Minibinder replacements against Catenovulum CutA

The target was CutA, a divalent-cation tolerance protein from Catenovulum. Its site combined strands, the edges of helices and exposed loops, offering both aromatic and charged side chains. All structures and binding effects described here came from computation, not from experiment.

Target sequence: MKCLTPIQISVACADKDEAQKIAKVLLEQNLAACCQITENLLSIYKWQGKVEQANECMLVIKSVRSCFEQISQQVKRIHSYQVAEIIALEIQEIEPAYEQWLLEQINSKTTPISPKNR

Starting binder, 94 residues: GSEEERERRLTREEFREIERLIREAAEALERGDREGVLEALRRAKRIIRRAKTEAAEFQIRRLERAEESGREEDLRSVIRKLKRAFRGAADYYR

Predicted complex (target, then binder):
Amino acid sequence: MKCLTPIQISVACADKDEAQKIAKVLLEQNLAACCQITENLLSIYKWQGKVEQANECMLVIKSVRSCFEQISQQVKRIHSYQVAEIIALEIQEIEPAYEQWLLEQINSKTTPISPKNR
Amino acid sequence: GSEEERERRLTREEFREIERLIREAAEALERGDREGVLEALRRAKRIIRRAKTEAAEFQIRRLERAEESGREEDLRSVIRKLKRAFRGAADYYR
């Protein structure tokens, strides 16, 4: 039984346009099954000793663990942040039909002959 | 030179100067010193542009849109975005 470990990756982005550009690249390269963007994220953090805030977007990426390095490279190439916020969590529970769909999106380019025999 | 348009990483010193200029722009904005804001941002743009990366171009474009608008709210917004964008940069690149 071949199973790529599903992961969810969160990337903080400066705005919607940046998040959409990253999402498009990842989907075109079959590195992500889907990308979701949450707007109006208020981030609170320290900068030069002071508490600061920014309105951001969160890009949420559904993928598999073997893609993380390539995803990170693409994000850093496009991302406007010098220290990228890229965090992956393994998906411990996933609805079986959704998992099957996710894996098919990731494999669509690398498996030209694809009868489903899992 | 034959290798004039290569991407390069900014140095720690360049990141610290960008951070100083962002702080200067923020302080000028709080004083209502619009000329001081624009001058600090112009200097920051010159350093950011040295990286010659796609990310640097996005930052430059954001800065230019805010400068063209001239509205205080847009300048405040872009300064906040710069603070976030360069958070931790000088410490990460040694």

In the starting model, binder helix 1 leaned against target W47, while helix 3 formed salt bridges with target D15, E18 and R77. Helix 4 and the following loop lay along target Y45, W47, Y81 and Q82. Each mutant below carried replacements in the binder and was compared with its parent, the best design up to that point.

E19Q/R87I was inferior to the starting design by the score. Binder E19 in helix 1 had touched target W47, and R87 in the loop after helix 4 had rested against target Y45 and W47. The mutant could not be placed reliably on the target, so neither replacement could be singled out.

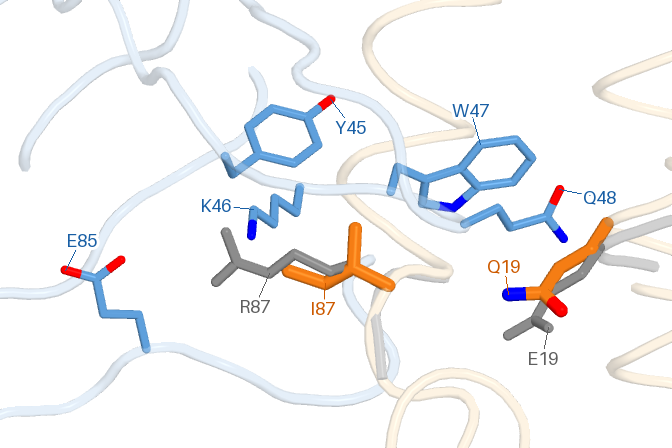
R87I and E19Q near target Y45, W47 and Q48, with old side chains in gray, new ones in orange and target residues in blue. Only one of the repeated predictions is pictured each time, with dashes for its possible hydrogen bonds; the description keeps to bonds found in a majority of the models.

A44I/R62W outperformed the starting design in silico and became the parent. Position 44, in helix 2, had no lasting contact with CutA either way. In helix 3, R62 had paired with target D15 and E18 and hydrogen-bonded to target S80. The tryptophan instead covered target A14 and S80 and hydrogen-bonded to D15, while binder K81 traded a hydrogen bond to the A14 backbone for a salt bridge with D15. A broad ring may have suited these small residues, although this pair alone could not assign the credit.

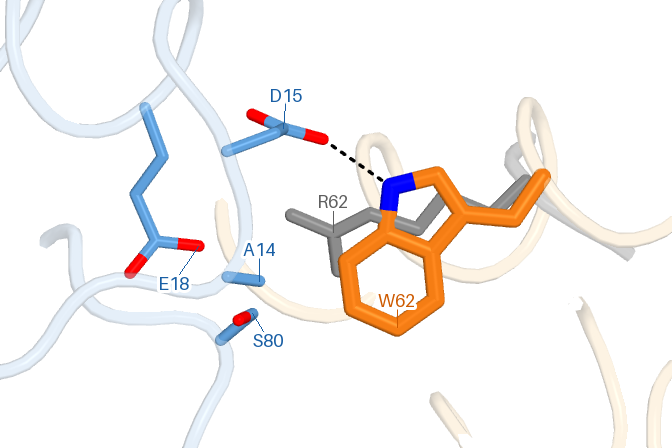
R62W with target A14, D15, E18 and S80.

I48T scored about level with the parent and was not kept. Neither side chain at this helix 2 position engaged CutA, and a new contact between binder F58 and target S80 brought no evident benefit.

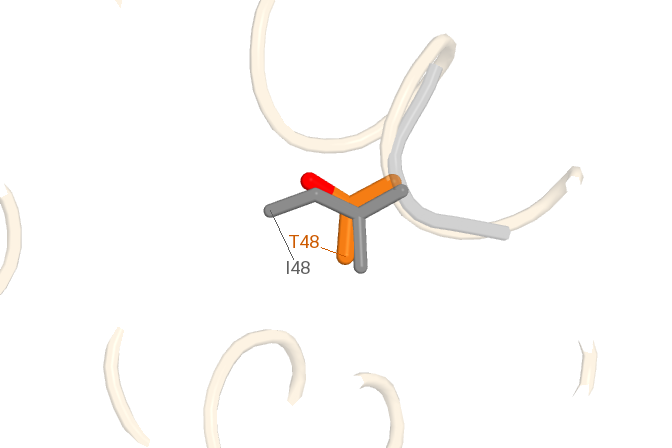
I48T, with no target residue near enough to be drawn.

A55D/A85G was predicted to weaken binding, and the parent stayed. In helix 3, A55 had sat against target S80, whereas aspartate only grazed the stretch around it. In helix 4, glycine preserved the backbone hydrogen bond from position 85 to target Q82 but lost the contact with target Y81. Either change could have been responsible.

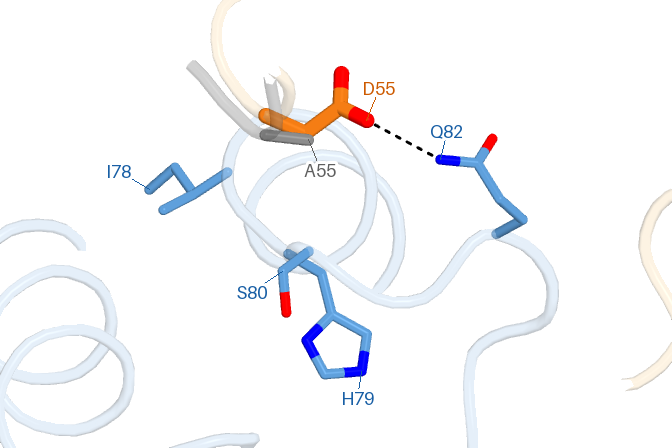
A55D with target I78, H79, S80 and Q82.

R84V underperformed in silico and was dropped. The helix 4 arginine had stretched across target Y45, A54, E56 and Y81, forming salt bridges with target E56 and E85. Valine retained the backbone hydrogen bond to Y45 and contact with both tyrosines, but no salt bridges, and binder A85 also lost touch with Y81. This acidic pocket appeared to call for a long, positive side chain.

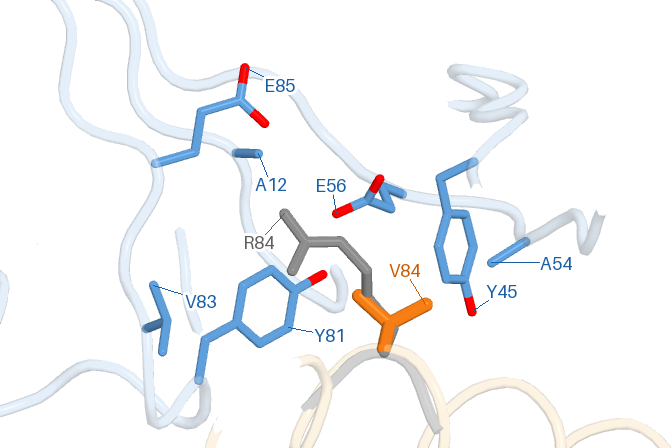
R84V with target Y45, A54, E56, Y81 and E85.

Q59Y was predicted to strengthen binding and was carried forward. Like the glutamine before it in helix 3, tyrosine hydrogen-bonded to the backbone of target S80, but it also lay against that residue and hydrogen-bonded to target Q82. Binder F58 moved its contact from target K21 to I78 and S80, and binder K83 lost a backbone hydrogen bond to target W47. The gain probably came from a ring that covered the loop while still offering a polar group.

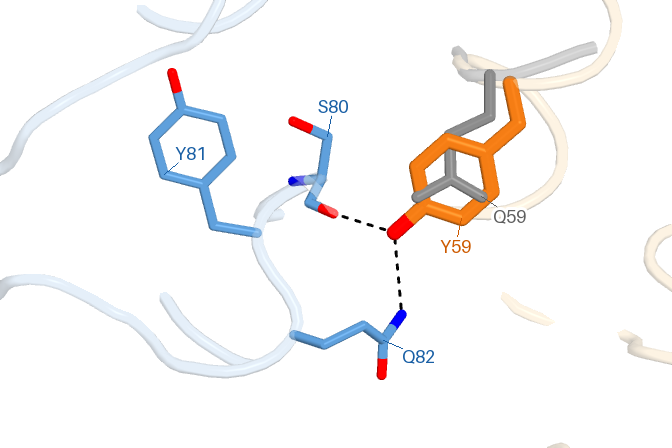
Q59Y with target S80, Y81 and Q82.

A85G, now on its own, was inferior by the score and was not retained. The backbone hydrogen bond to target Q82 survived, but the contact with target Y81 disappeared, as did the bond from binder Y59 to Q82. The alanine methyl seemed to fill a useful space, and glycine may also have loosened the end of helix 4.

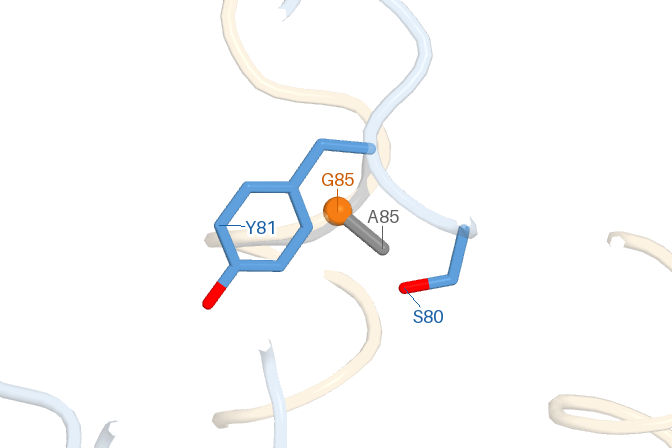
A85G with target S80 and Y81.

F58K/R80Y was expected to be a much weaker binder, leaving the parent in place. F58 in helix 3 had contacted target E18, I78 and S80, while lysine made salt bridges with target D15 and E18. In helix 4, tyrosine only brushed target Q53, where R80 had rested. Binder E54 and K81 lost their salt bridges, and W62 lost target S80. The new charge pairs evidently did not offset the combined losses.

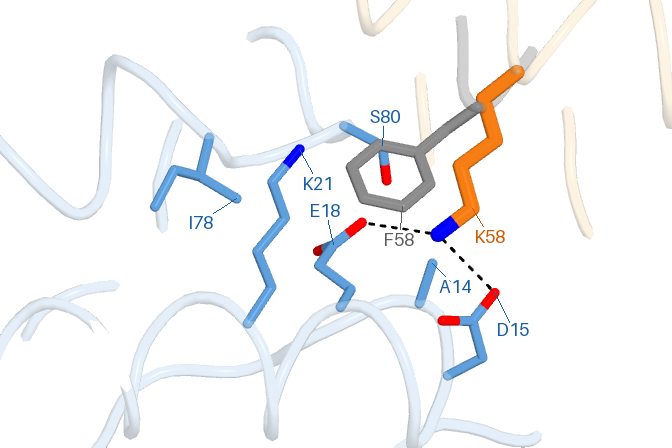
F58K with target D15, E18, I78 and S80.

E57P/A85R fell far below the parent by the score and was discarded. No dependable complex emerged. Binder E57 had been marginal at the interface, but proline could have disrupted helix 3, and arginine could have overfilled the space that A85 occupied beside target Y81.

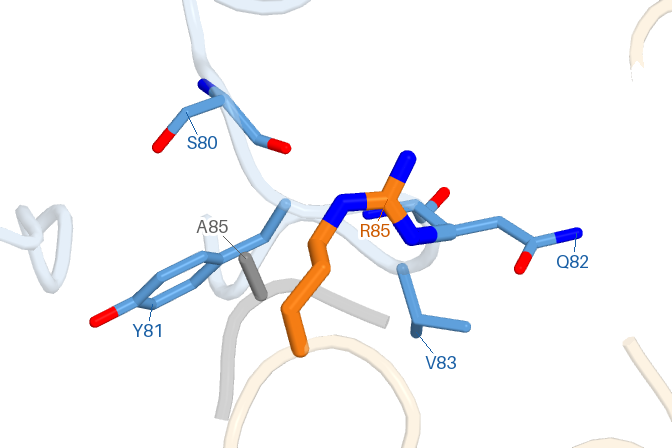
A85R with target S80, Y81, Q82 and V83.

A55N/F86Y underperformed by a wide margin in silico and was set aside. Asparagine turned a glancing approach into contact with target H79 and S80, including a hydrogen bond to the H79 backbone. Tyrosine, in helix 4, met target Q82 as F86 had. Binder F58 lost target I78, but contacts were gained elsewhere, so the size of the drop was not readily explained.

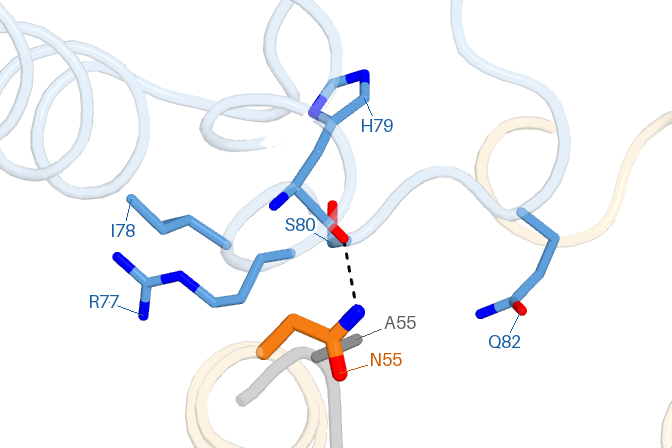
A55N with target I78, H79, S80 and Q82.

For W62H/K83L, the prediction was weaker binding, and the parent stood. Histidine did not maintain the tryptophan's contacts with target A14 and S80. Leucine in helix 4 still touched target W47 and E52 and added Y45, but it could not reproduce the salt bridge from K83 to E52. Binder I22 also lost target W47. The smaller ring and the missing charge were both plausible causes.

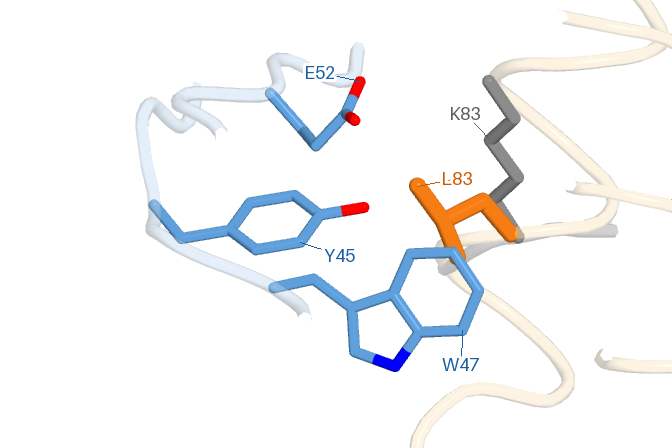
K83L with target Y45, W47 and E52.

A55M/A89L was expected to bind far more weakly and was not adopted. Methionine reached target H79, which alanine had only skimmed, and leucine in the terminal loop added target V83 to the existing Q82 contact. These gains did not account for the result, though the extra bulk may have strained the fit.

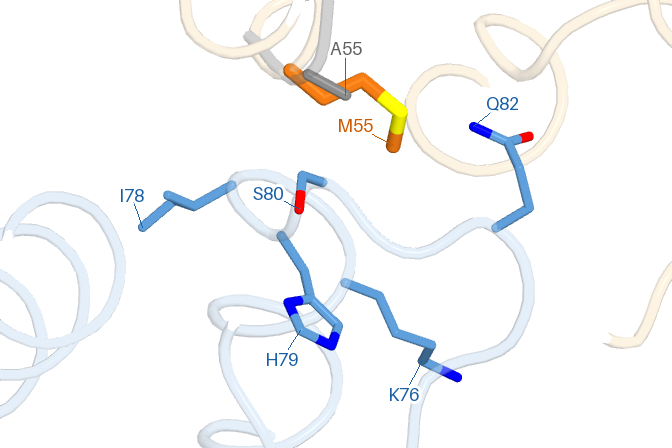
A55M with target I78, H79, S80 and Q82.

E4R/R84E was greatly inferior by the score and went no further. Its placement on CutA was uncertain. Binder E4, near the N-terminus, had lain outside the interface, whereas R84E put a negative charge where arginine had paired with target E56 and E85. Repulsion was the likelier cause, consistent with the valine result, though it was not isolated.

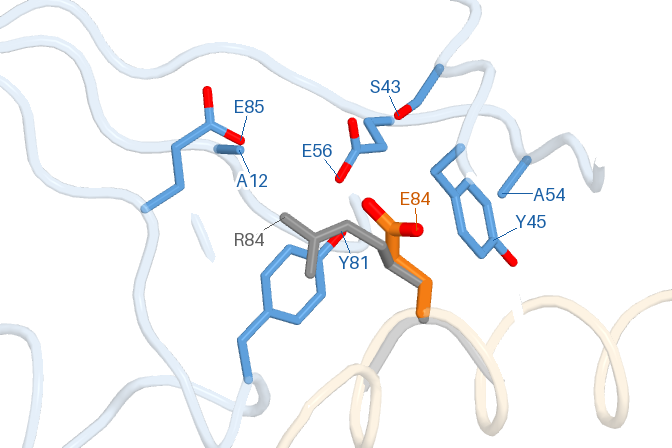
R84E with target Y45, E56, Y81 and E85.

F86W was predicted to weaken binding and was rejected. Phenylalanine had rested on target Q82, but tryptophan made only faint contact with Q82 and W47, and binder I22 lost its hold on W47. The larger ring perhaps fitted poorly at this end of helix 4.

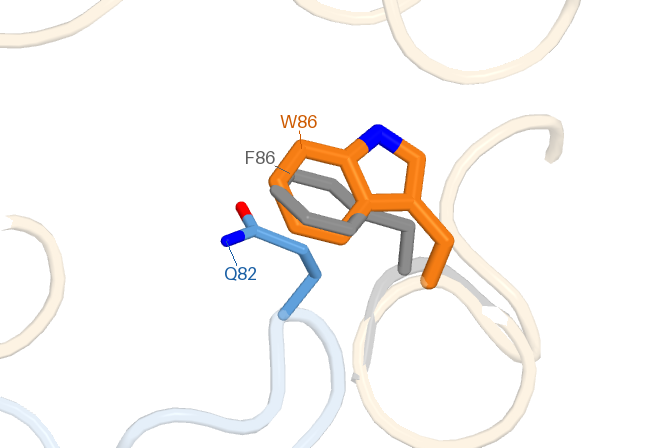
F86W with target Q82.

F58W proved superior by the score and became the parent. Phenylalanine had touched target E18, I78 and S80. Tryptophan kept E18 and S80, extended to target D17 and K21, and hydrogen-bonded to the I78 backbone. The indole probably helped by covering the carbon portions of charged side chains while supplying an NH donor.

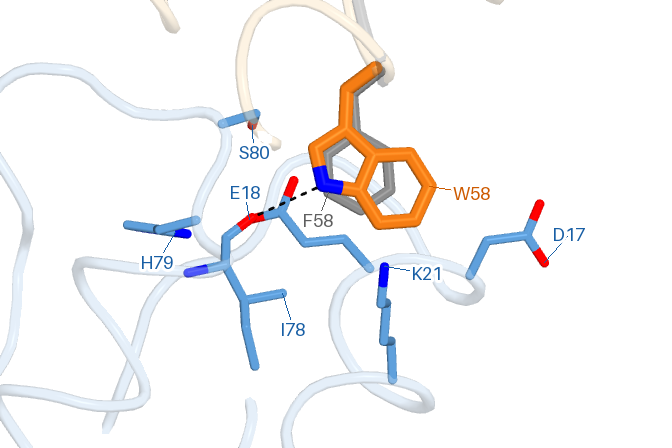
F58W with target D17, E18, K21, I78 and S80.

A55K/R80L underperformed the new parent in silico and was not kept. Lysine hydrogen-bonded to the backbone of target K76, H79 and Y81, which alanine could not do. Leucine largely gave up the contact between binder R80 and target Q53, and binder R23 lost its hydrogen bond to target Q48. Once again, added contacts at position 55 came without a net gain.

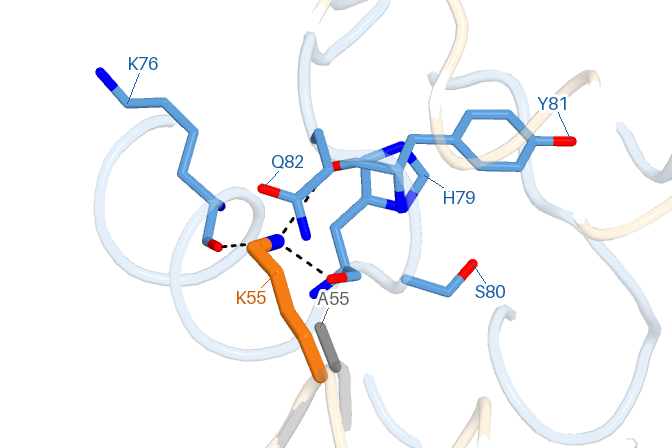
A55K with target K76, H79 and Y81.

R23T left predicted binding essentially unchanged, so arginine stayed. Threonine in helix 1 preserved the hydrogen bond to target Q48, although binder E19 no longer lay against that residue. The position seemed not to need a positive charge.

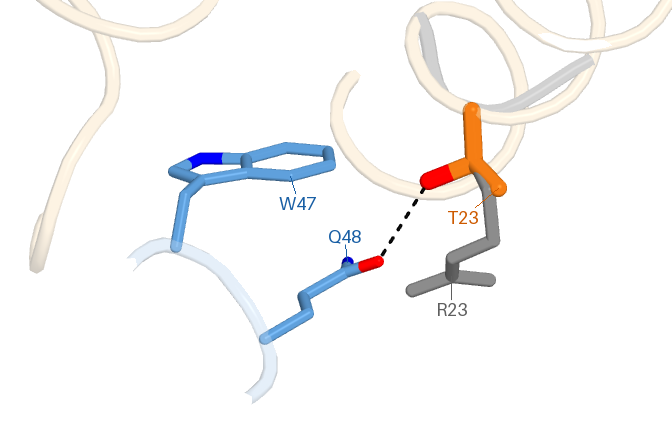
R23T with target W47 and Q48.

W62R, a return to the starting residue, was expected to be a far weaker binder, and tryptophan was retained. Arginine formed a salt bridge with target D15 but left target A14 and S80 uncovered. Binder W58 also lost target D17 and K21, and E54 lost target I78. This single replacement showed the value of W62 in the model and suggested that its ring helped seat neighbouring helix 3 residues.

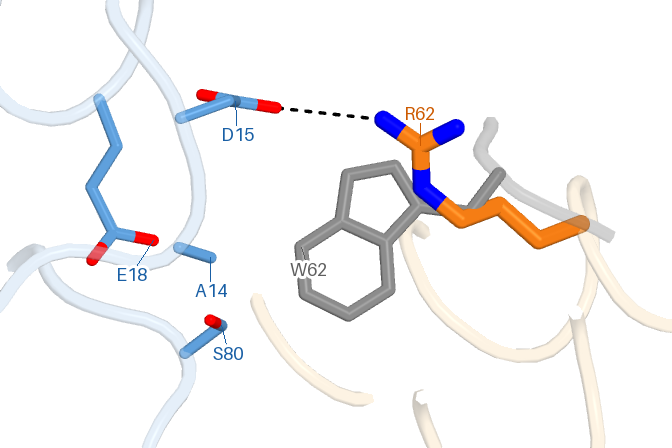
W62R with target A14, D15, E18 and S80.

E54P performed about as well as the parent in silico and was not carried forward. The helix 3 glutamate had formed salt bridges with target K21 and R77 and touched I78, whereas proline made only slight contact. Those salt bridges apparently contributed little, perhaps because water competed for the charges.

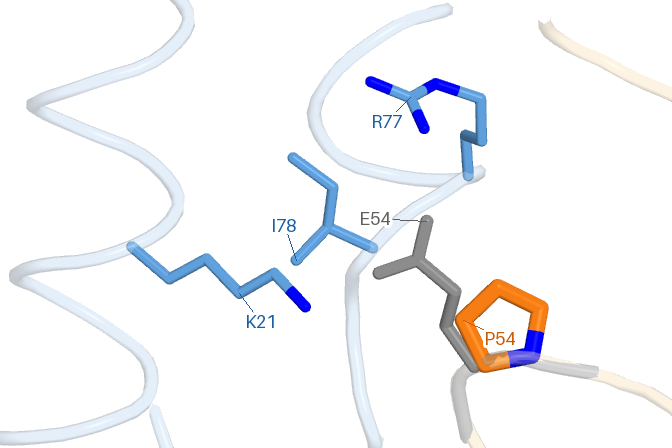
E54P with target K21, R77 and I78.

The best design overall carried A44I/F58W/Q59Y/R62W. It was far superior to the starting design by the score, and its interface was predicted with confidence.

Final sequence: GSEEERERRLTREEFREIERLIREAAEALERGDREGVLEALRRIKRIIRRAKTEAAEWYIRWLERAEESGREEDLRSVIRKLKRAFRGAADYYR

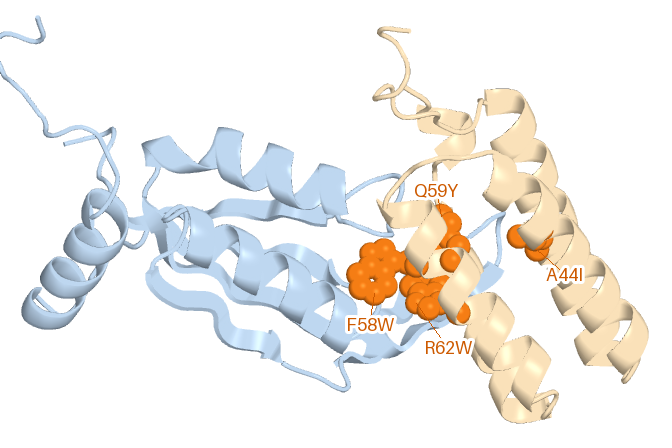
The final complex, with the target in pale blue, the binder in pale orange and side chains that differ from the start as orange spheres.

The predictions favored aromatic side chains with hydrogen-bonding groups on binder helix 3, gathered around target S80: W58 toward target D17, E18 and K21, Y59 toward Q82, and W62 over A14. On helix 4 they favored a long, positive R84 reaching target E56 and E85, a small A85 against Y81, and phenylalanine over tryptophan at 86. Binder K83 and R87 lay against target W47, but they were only replaced alongside other residues, so their individual importance remained uncertain. Binder positions 23, 48 and 54 tolerated the replacements tried, and I44 had no demonstrated role.

The predictions argued against trading the ring at binder position 62, and possibly 58, for a positive side chain, even with acidic target residues nearby. They also disfavored removing the charge at 84 or the methyl at 85. Every mutant that enlarged A55 fared worse, although each carried a second replacement, which made alanine the cautious choice there.